# Tuning a nanobody against a Chloroflexota amidotransferase

A histidine sits on a helix beside a patch of strands and loops that mixes hydrophobic, polar and acidic side chains. This is the site our nanobody faces on its target, D-fructose-6-phosphate amidotransferase from Chloroflexota, possibly just one domain of it. All structures and binding effects here are computed, not measured in a laboratory.

The target sequence: MSAYVIAFMQITDHEKYETYKAQVPETIALYDGEYLARGGDIETIEGDFLPERGILLKFPTLKRAKEWISSEEYKEPKKIRHNSAISNVILLDGI

The starting nanobody: QVQLQESGGGLVQPGGSLRLSCAASGFTSSIKNMRWYRQAPGEEREFVAFISVSSGSTNYADSVKGRFTISRDNGKNTLYLQMNSLKPEDTAVYFCVAIDEDFKASWGQGTQVTVSS

Modelled complex:
Amino acid sequence: MSAYVIAFMQITDHEKYETYKAQVPETIALYDGEYLARGGDIETIEGDFLPERGILLKFPTLKRAKEWISSEEYKEPKKIRHNSAISNVILLDGI
Amino acid sequence: QVQLQESGGGLVQPGGSLRLSCAASGFTSSIKNMRWYRQAPGEEREFVAFISVSSGSTNYADSVKGRFTISRDNGKNTLYLQMNSLKPEDTAVYFCVAIDEDFKASWGQGTQVTVSS
């Protein structure tokens, strides 16, 4: 029963955000997560929602995803993200 | 709550230049980035250019790189698109778009650009 982390960003400090992009992949890998989408082009099909950047992660379980979110390894990258982007992040339970 | 008005469209010969303007009014302090899109008859809307309000970072569609320049006048809430070396395939209605802190897009009405011999 996989779990998915979906994140959307409006980047407010692009230089600082590059630091986050460099650090975060290894923290995801430590918790058996994988990128399914990473900053690809976004097209609004319906509605007015149009973020600058989108990320889709897959984790083996909901528990494992939550462990990454609150992990010591993600702690400092998370702070960089909070200081360089407006973010909406959700966790979605899979089938 | 953000209103956008494009201007500067028109008829131009291939190889010519044109400068589009987009005036933003209303609740403009919430705008985080602005973009240009275009739509040719019978085609889907196409991304052209992006500028971040906060950082000034820009990005362009491959089809316009090196020919088009997006810029902003912070003091007047005006977005520009400088279009050089225009080609017939650049013929489209051009739309100004503003994206706010809630990721909500506001669209202008569009301005027609026609590149023809």

Numbering runs sequentially along each chain, without an antibody scheme. In the starting model, the binder's CDR1 meets target Gln10 and Ile86, while CDR2 reaches target Thr12, Glu52 and that histidine, His14. CDR3 lies along the target loop from Asp48 to Pro51 and rests its Phe103 against the neighbouring strands. Each mutant changes the binder and is compared with the current lead, the best design so far.

Mutant 1. Taken alone, the Ser52Val variant may well bind far less tightly than the starting design. Binder Ser52, in CDR2, only grazes target Ile11 and His14, and with valine the complex cannot be modelled with confidence. A branched, nonpolar side chain may fit poorly here, though such light contacts do not explain so large a loss.

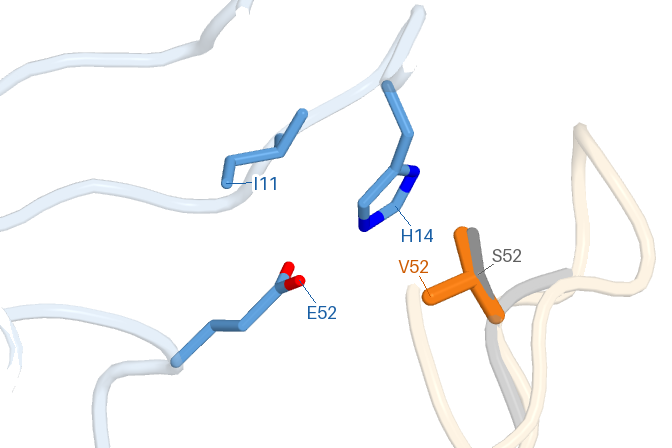
Ser52Val laid onto the earlier pose, with the old side chain in gray, the new one in orange, and target Ile11, His14 and Glu52 in blue. Here and below, any dashes link polar atoms that lie close in one sampled model; a bond that most other predictions lack is treated as absent in the text.

Mutant 2. Carrying Asn33Glu, the binder is predicted to be severely impaired in binding. Its Asn33, in CDR1, hydrogen-bonds to target Gln10, whereas the glutamate version finds no reliable placement. Glutamate is longer and negatively charged, which could be unwelcome near the target's Glu52.

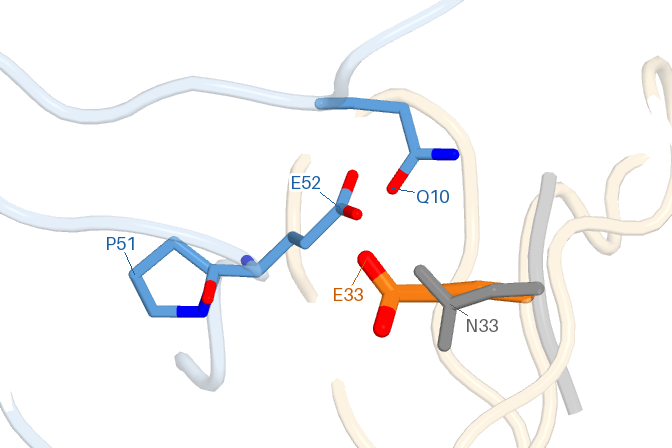
Asn33Glu, shown with target Gln10, Pro51 and Glu52.

Mutant 3. The change here is Phe50Thr: predicted binding improves. The CDR2 phenylalanine leans on target Glu52, while threonine only brushes that residue, Gln10 and His14. Binder Arg35 now reaches target Glu52 and hydrogen-bonds to Gln10, against which binder Asn33 also settles. Hydrogen bonds from binder Ser55 to target His14 and from the binder's Asp100 backbone to target Gln10 disappear. Removing the ring may let its neighbours fit better, and this mutant becomes the current lead.

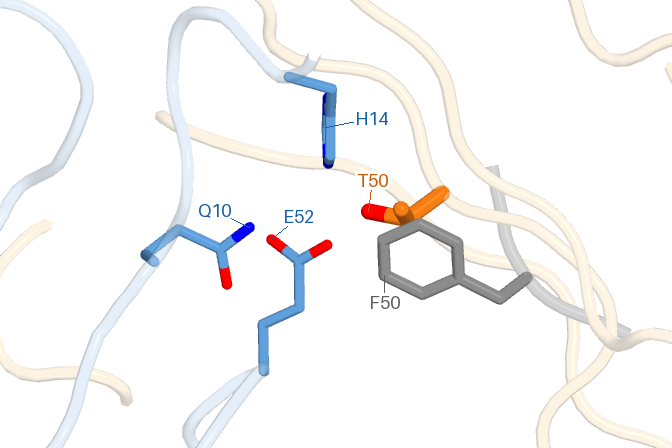
Phe50Thr, shown with target Gln10, His14 and Glu52.

Mutant 4. The model says Ser57Tyr weakens the interface. In the current lead, CDR2's Ser57 hydrogen-bonds to both the backbone and side chain of target His14; tyrosine simply rests against it. Binder Ser54 gains a hydrogen bond to the target's Thr12 backbone, but binder Asn33 and Arg35 lose theirs to target Gln10, and Arg35 also releases the target's Leu50 backbone. In this setting, fitting the ring appears to disturb the wider interface.

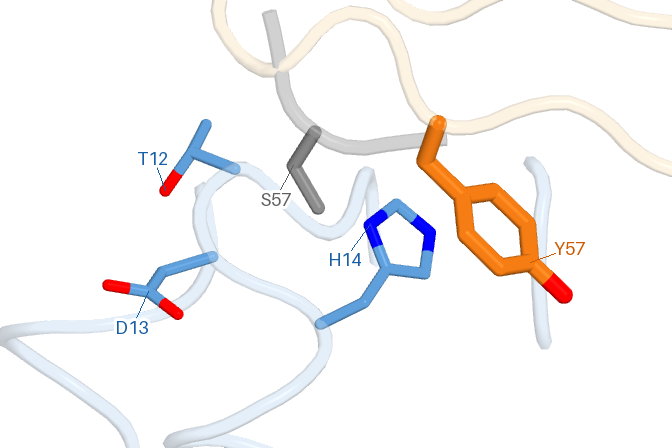
Ser57Tyr beside target Thr12, Asp13 and His14.

Mutant 5. Should the binder carry Thr50Asn, its affinity is expected to fall steeply. Threonine's faint contacts with target Gln10, His14 and Glu52 give way to equally faint ones with Ile11 and Glu52, and binder Arg35 loses its hydrogen bond to the target's Leu50 backbone. The amide may support its neighbours less well, but the contacts leave the size of the drop unexplained.

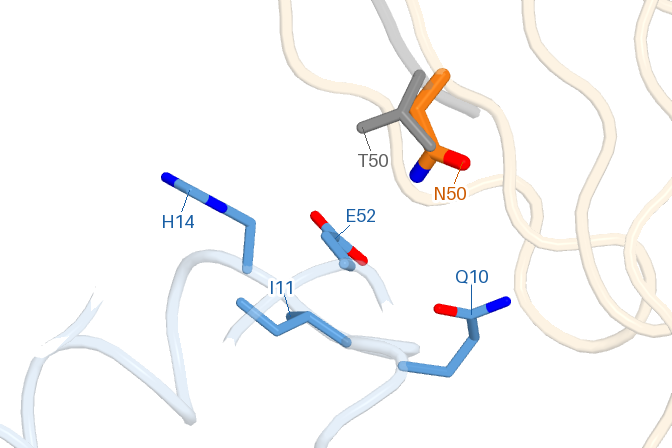
Thr50Asn among target Gln10, Ile11, His14 and Glu52.

Mutant 6. If the binder undergoes Lys104Pro, its complex is predicted to form far less readily. Lys104, in CDR3, lies against target Asp48 and forms a salt bridge with it; the proline mutant has no trustworthy bound structure. Proline removes the charge and restricts the backbone, perhaps disturbing the main-chain hydrogen bonds that binder Phe103 and Ala105 make on either side.

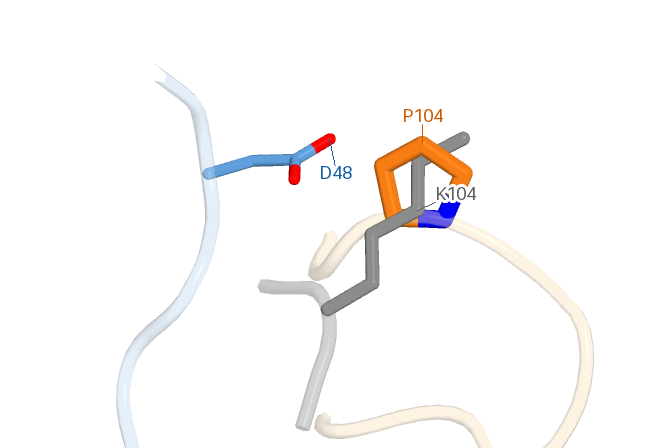
Lys104Pro laid onto the earlier pose, next to target Asp48.

Mutant 7. On its own, Ser55Asp may well tighten predicted binding relative to the current lead. The CDR2 serine hydrogen-bonds to the backbone of target Thr12. Aspartate instead sits against target His14 and bonds to both its backbone and side chain, while binder Lys32 and Ser54 gain contact with target Gln10 and Thr12, respectively. A carboxylate is a good hydrogen-bond acceptor, and its hold seems to outweigh both the like charge of nearby target Asp13 and the loss of the hydrogen bonds from binder Asn33 and Arg35. The change is kept alongside Phe50Thr.

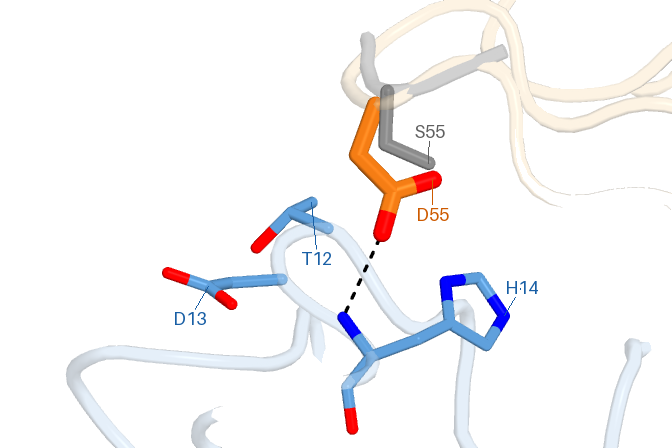
Ser55Asp with target Thr12, Asp13 and His14, the old binder laid onto the new pose.

Mutant 8. With Ser57Arg, the binder is essentially unchanged in computed binding. Serine both touches and hydrogen-bonds to target His14, and arginine keeps only the touch. That bond looks dispensable here, possibly because binder Asp55 now holds the histidine. The current lead retains its serine.

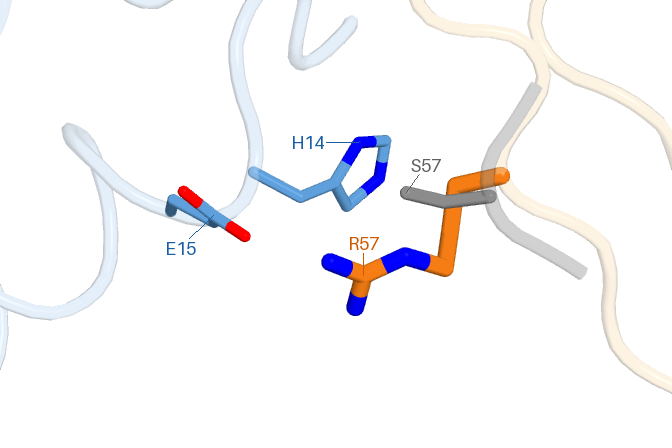
Ser57Arg beside target His14 and Glu15.

Mutant 9. The change here is Asp55Tyr: predicted binding worsens sharply. Tyrosine lies against target Thr12 and gives up aspartate's hydrogen bonds to His14. Binder Lys32 and Ser54 lose their recently gained contacts, although binder Ser52 meets target Thr12 and binder Arg35 recovers its bonds to target Gln10 and Leu50. The hold on the histidine seems worth more than these gains, so aspartate stays.

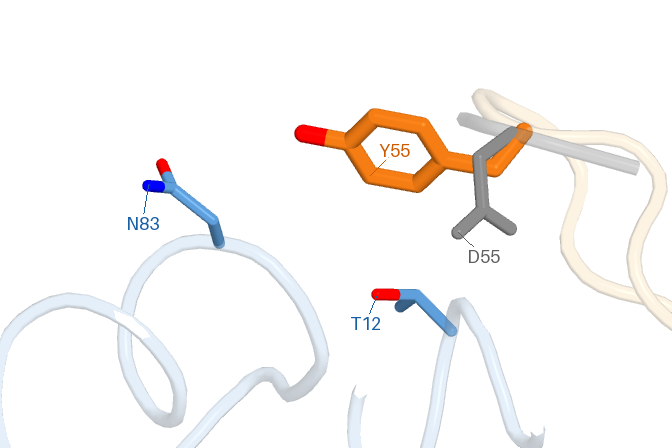
Asp55Tyr with target Thr12 and Asn83, the old binder laid onto the new pose.

Mutant 10. According to the model, Phe103Tyr greatly weakens the interface. This CDR3 phenylalanine nestles among target Phe8, Met9, Gln10, Phe49, Pro51, Ile86, Ser87 and Asn88, and its backbone pairs with that of target Leu50. With tyrosine, no convincing complex emerges. The only addition is a hydroxyl, which suggests a snug pocket lacking either the room or a hydrogen-bond partner for it.

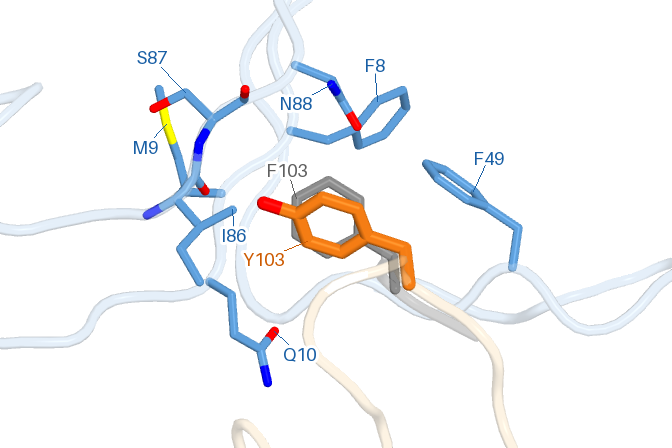
Phe103Tyr laid onto the earlier pose, among target Phe8, Met9, Gln10, Phe49, Ile86, Ser87 and Asn88.

Mutant 11. Should the binder now carry Ser57Tyr, its affinity is expected to rise. Tyrosine again trades serine's hydrogen bonding for plain contact with target His14, but nothing is lost elsewhere. Unlike in mutant 4, binder Asp55 is present, and the Asn33 and Arg35 bonds that broke then are already absent. Plausibly, aspartate meets the histidine's polar needs while the aromatic ring offers it a broader surface. The change joins the current lead.

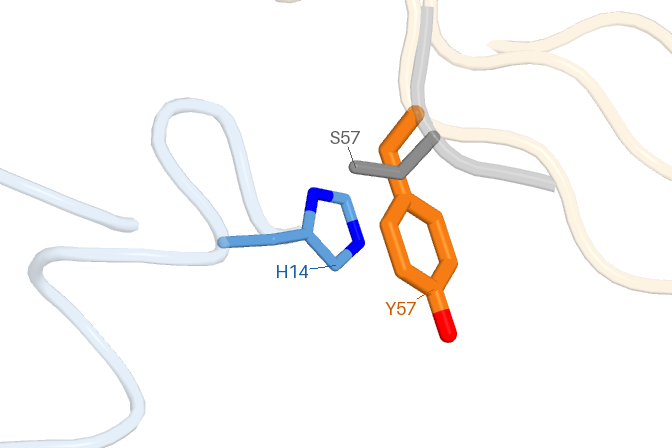
Ser57Tyr next to target His14.

Mutant 12. If the binder undergoes Ser54Asn, its complex is predicted to form about as readily. Either side chain at this CDR2 position rests on target Thr12, though binder Asp55 loses its own contact with that threonine. The amide finds no new partner, and the change is not carried forward.

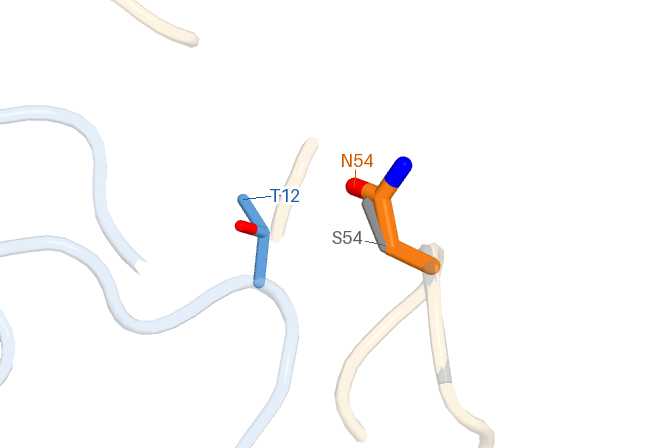
Ser54Asn next to target Thr12.

Mutant 13. Taken alone, the Ser52Asn variant is predicted to bind less tightly than the current lead. Where serine skims target Ile11 and His14, asparagine hydrogen-bonds to the Ile11 backbone and presses on His14, while binder Asp55 parts from target Thr12. Extra contacts need not mean a better fit. Together with the valine result, this hints that the position has little room for anything larger than serine.

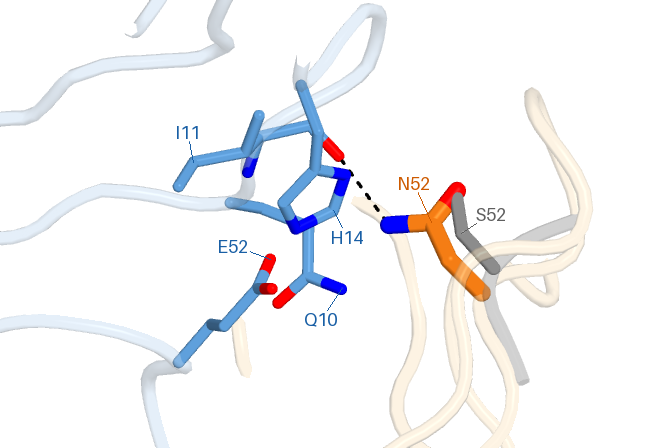
Ser52Asn among target Gln10, Ile11, His14 and Glu52.

Mutant 14. Carrying Lys104Asp, the binder is impaired in modelled binding. In the current lead, lysine lies along target Asp48, though without the earlier salt bridge; aspartate scarcely reaches target Asp48 or Phe49. A shorter side chain and a negative charge facing an acidic residue probably both count against it.

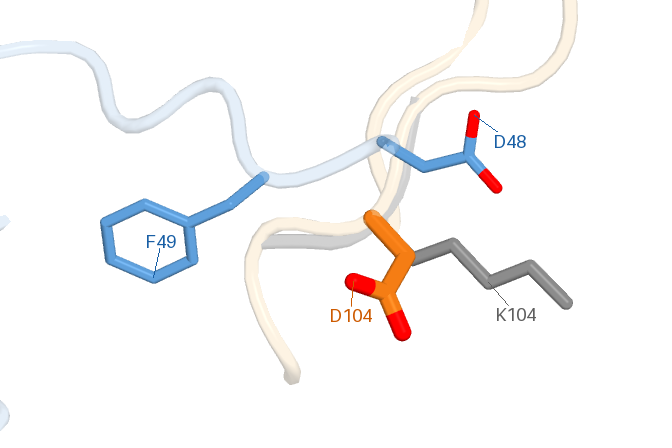
Lys104Asp beside target Asp48 and Phe49.

Mutant 15. The change here is Ser54Thr: predicted binding holds. Threonine keeps serine's contact with target Thr12 and adds a hydrogen bond to its backbone. That bond may merely replace one to water, and as with asparagine, there is no clear gain. Serine remains in the current lead.

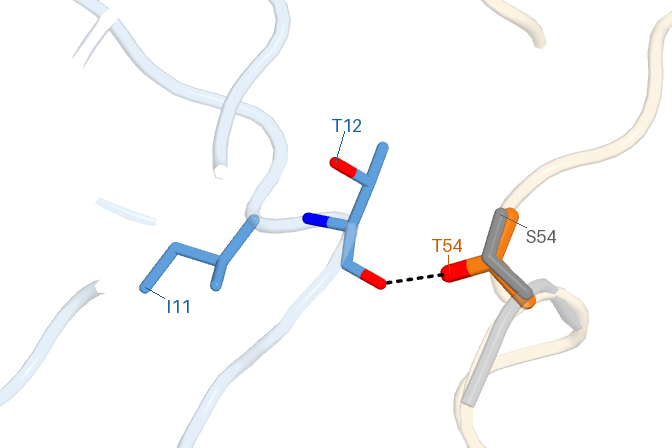
Ser54Thr beside target Ile11 and Thr12.

Mutant 16. The model says Ala105Asn weakens the interface severely. Both residues at this CDR3 position pair with the backbone of target Asp48 and touch target Leu50. Asparagine adds contact with Asp48, while binder Asp55 loses touch with target Asp13. A larger, polar group may suit the leucine poorly compared with a methyl, but the contacts alone do not account for the drop.

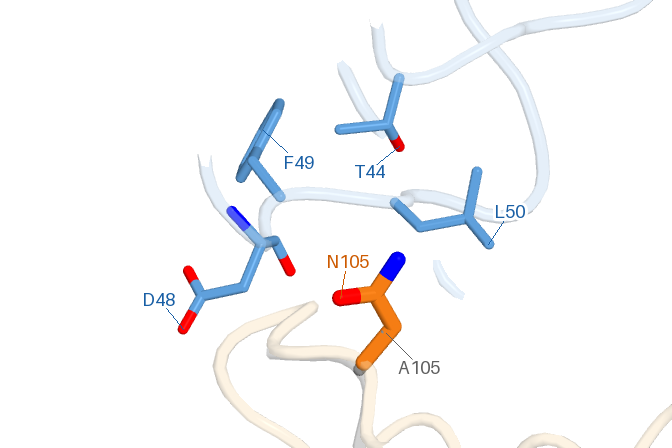
Ala105Asn with target Thr44, Asp48, Phe49 and Leu50.

The best design overall is Phe50Thr/Ser55Asp/Ser57Tyr, with all three changes in CDR2. It is predicted to bind far better than the starting nanobody, and its interface is modelled with confidence.

Its sequence: QVQLQESGGGLVQPGGSLRLSCAASGFTSSIKNMRWYRQAPGEEREFVATISVSDGYTNYADSVKGRFTISRDNGKNTLYLQMNSLKPEDTAVYFCVAIDEDFKASWGQGTQVTVSS

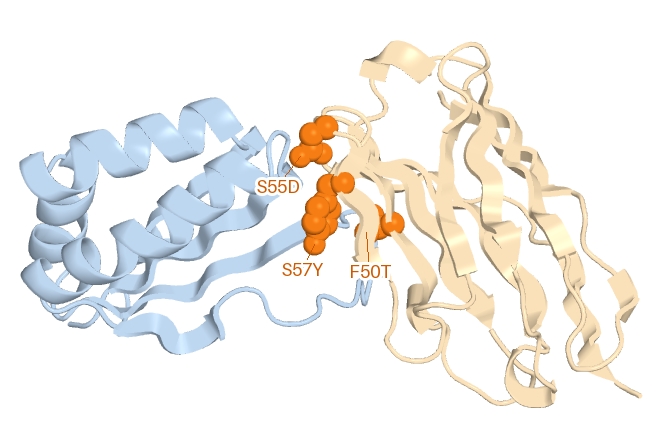
The whole final complex, with the target in pale blue, the binder in pale orange and the Phe50Thr/Ser55Asp/Ser57Tyr side chains as orange spheres.

So what does this target want? The predictions favor a CDR3 that sets Phe103 into the largely hydrophobic pocket and pairs its backbone with target Asp48 and Leu50. They prefer lysine at binder position 104, facing the acid, and a small alanine at 105, beside the leucine. Binder Arg35 and Ile99 also cover that leucine, while binder Lys32 and a neutral Asn33 cover target Gln10.

In CDR2, the predictions favor surrounding target His14 with a hydrogen-bonding aspartate at binder position 55 and, once that is in place, a tyrosine at 57. Binder position 50 does best with threonine and 52 with serine, while 54 accepts serine, asparagine or threonine about equally. The things to avoid in the binder are a hydroxyl on the ring at 103, proline at 104, acids at 33 or 104, tyrosine at 55, asparagine at 50, and extra bulk at 52 or 105.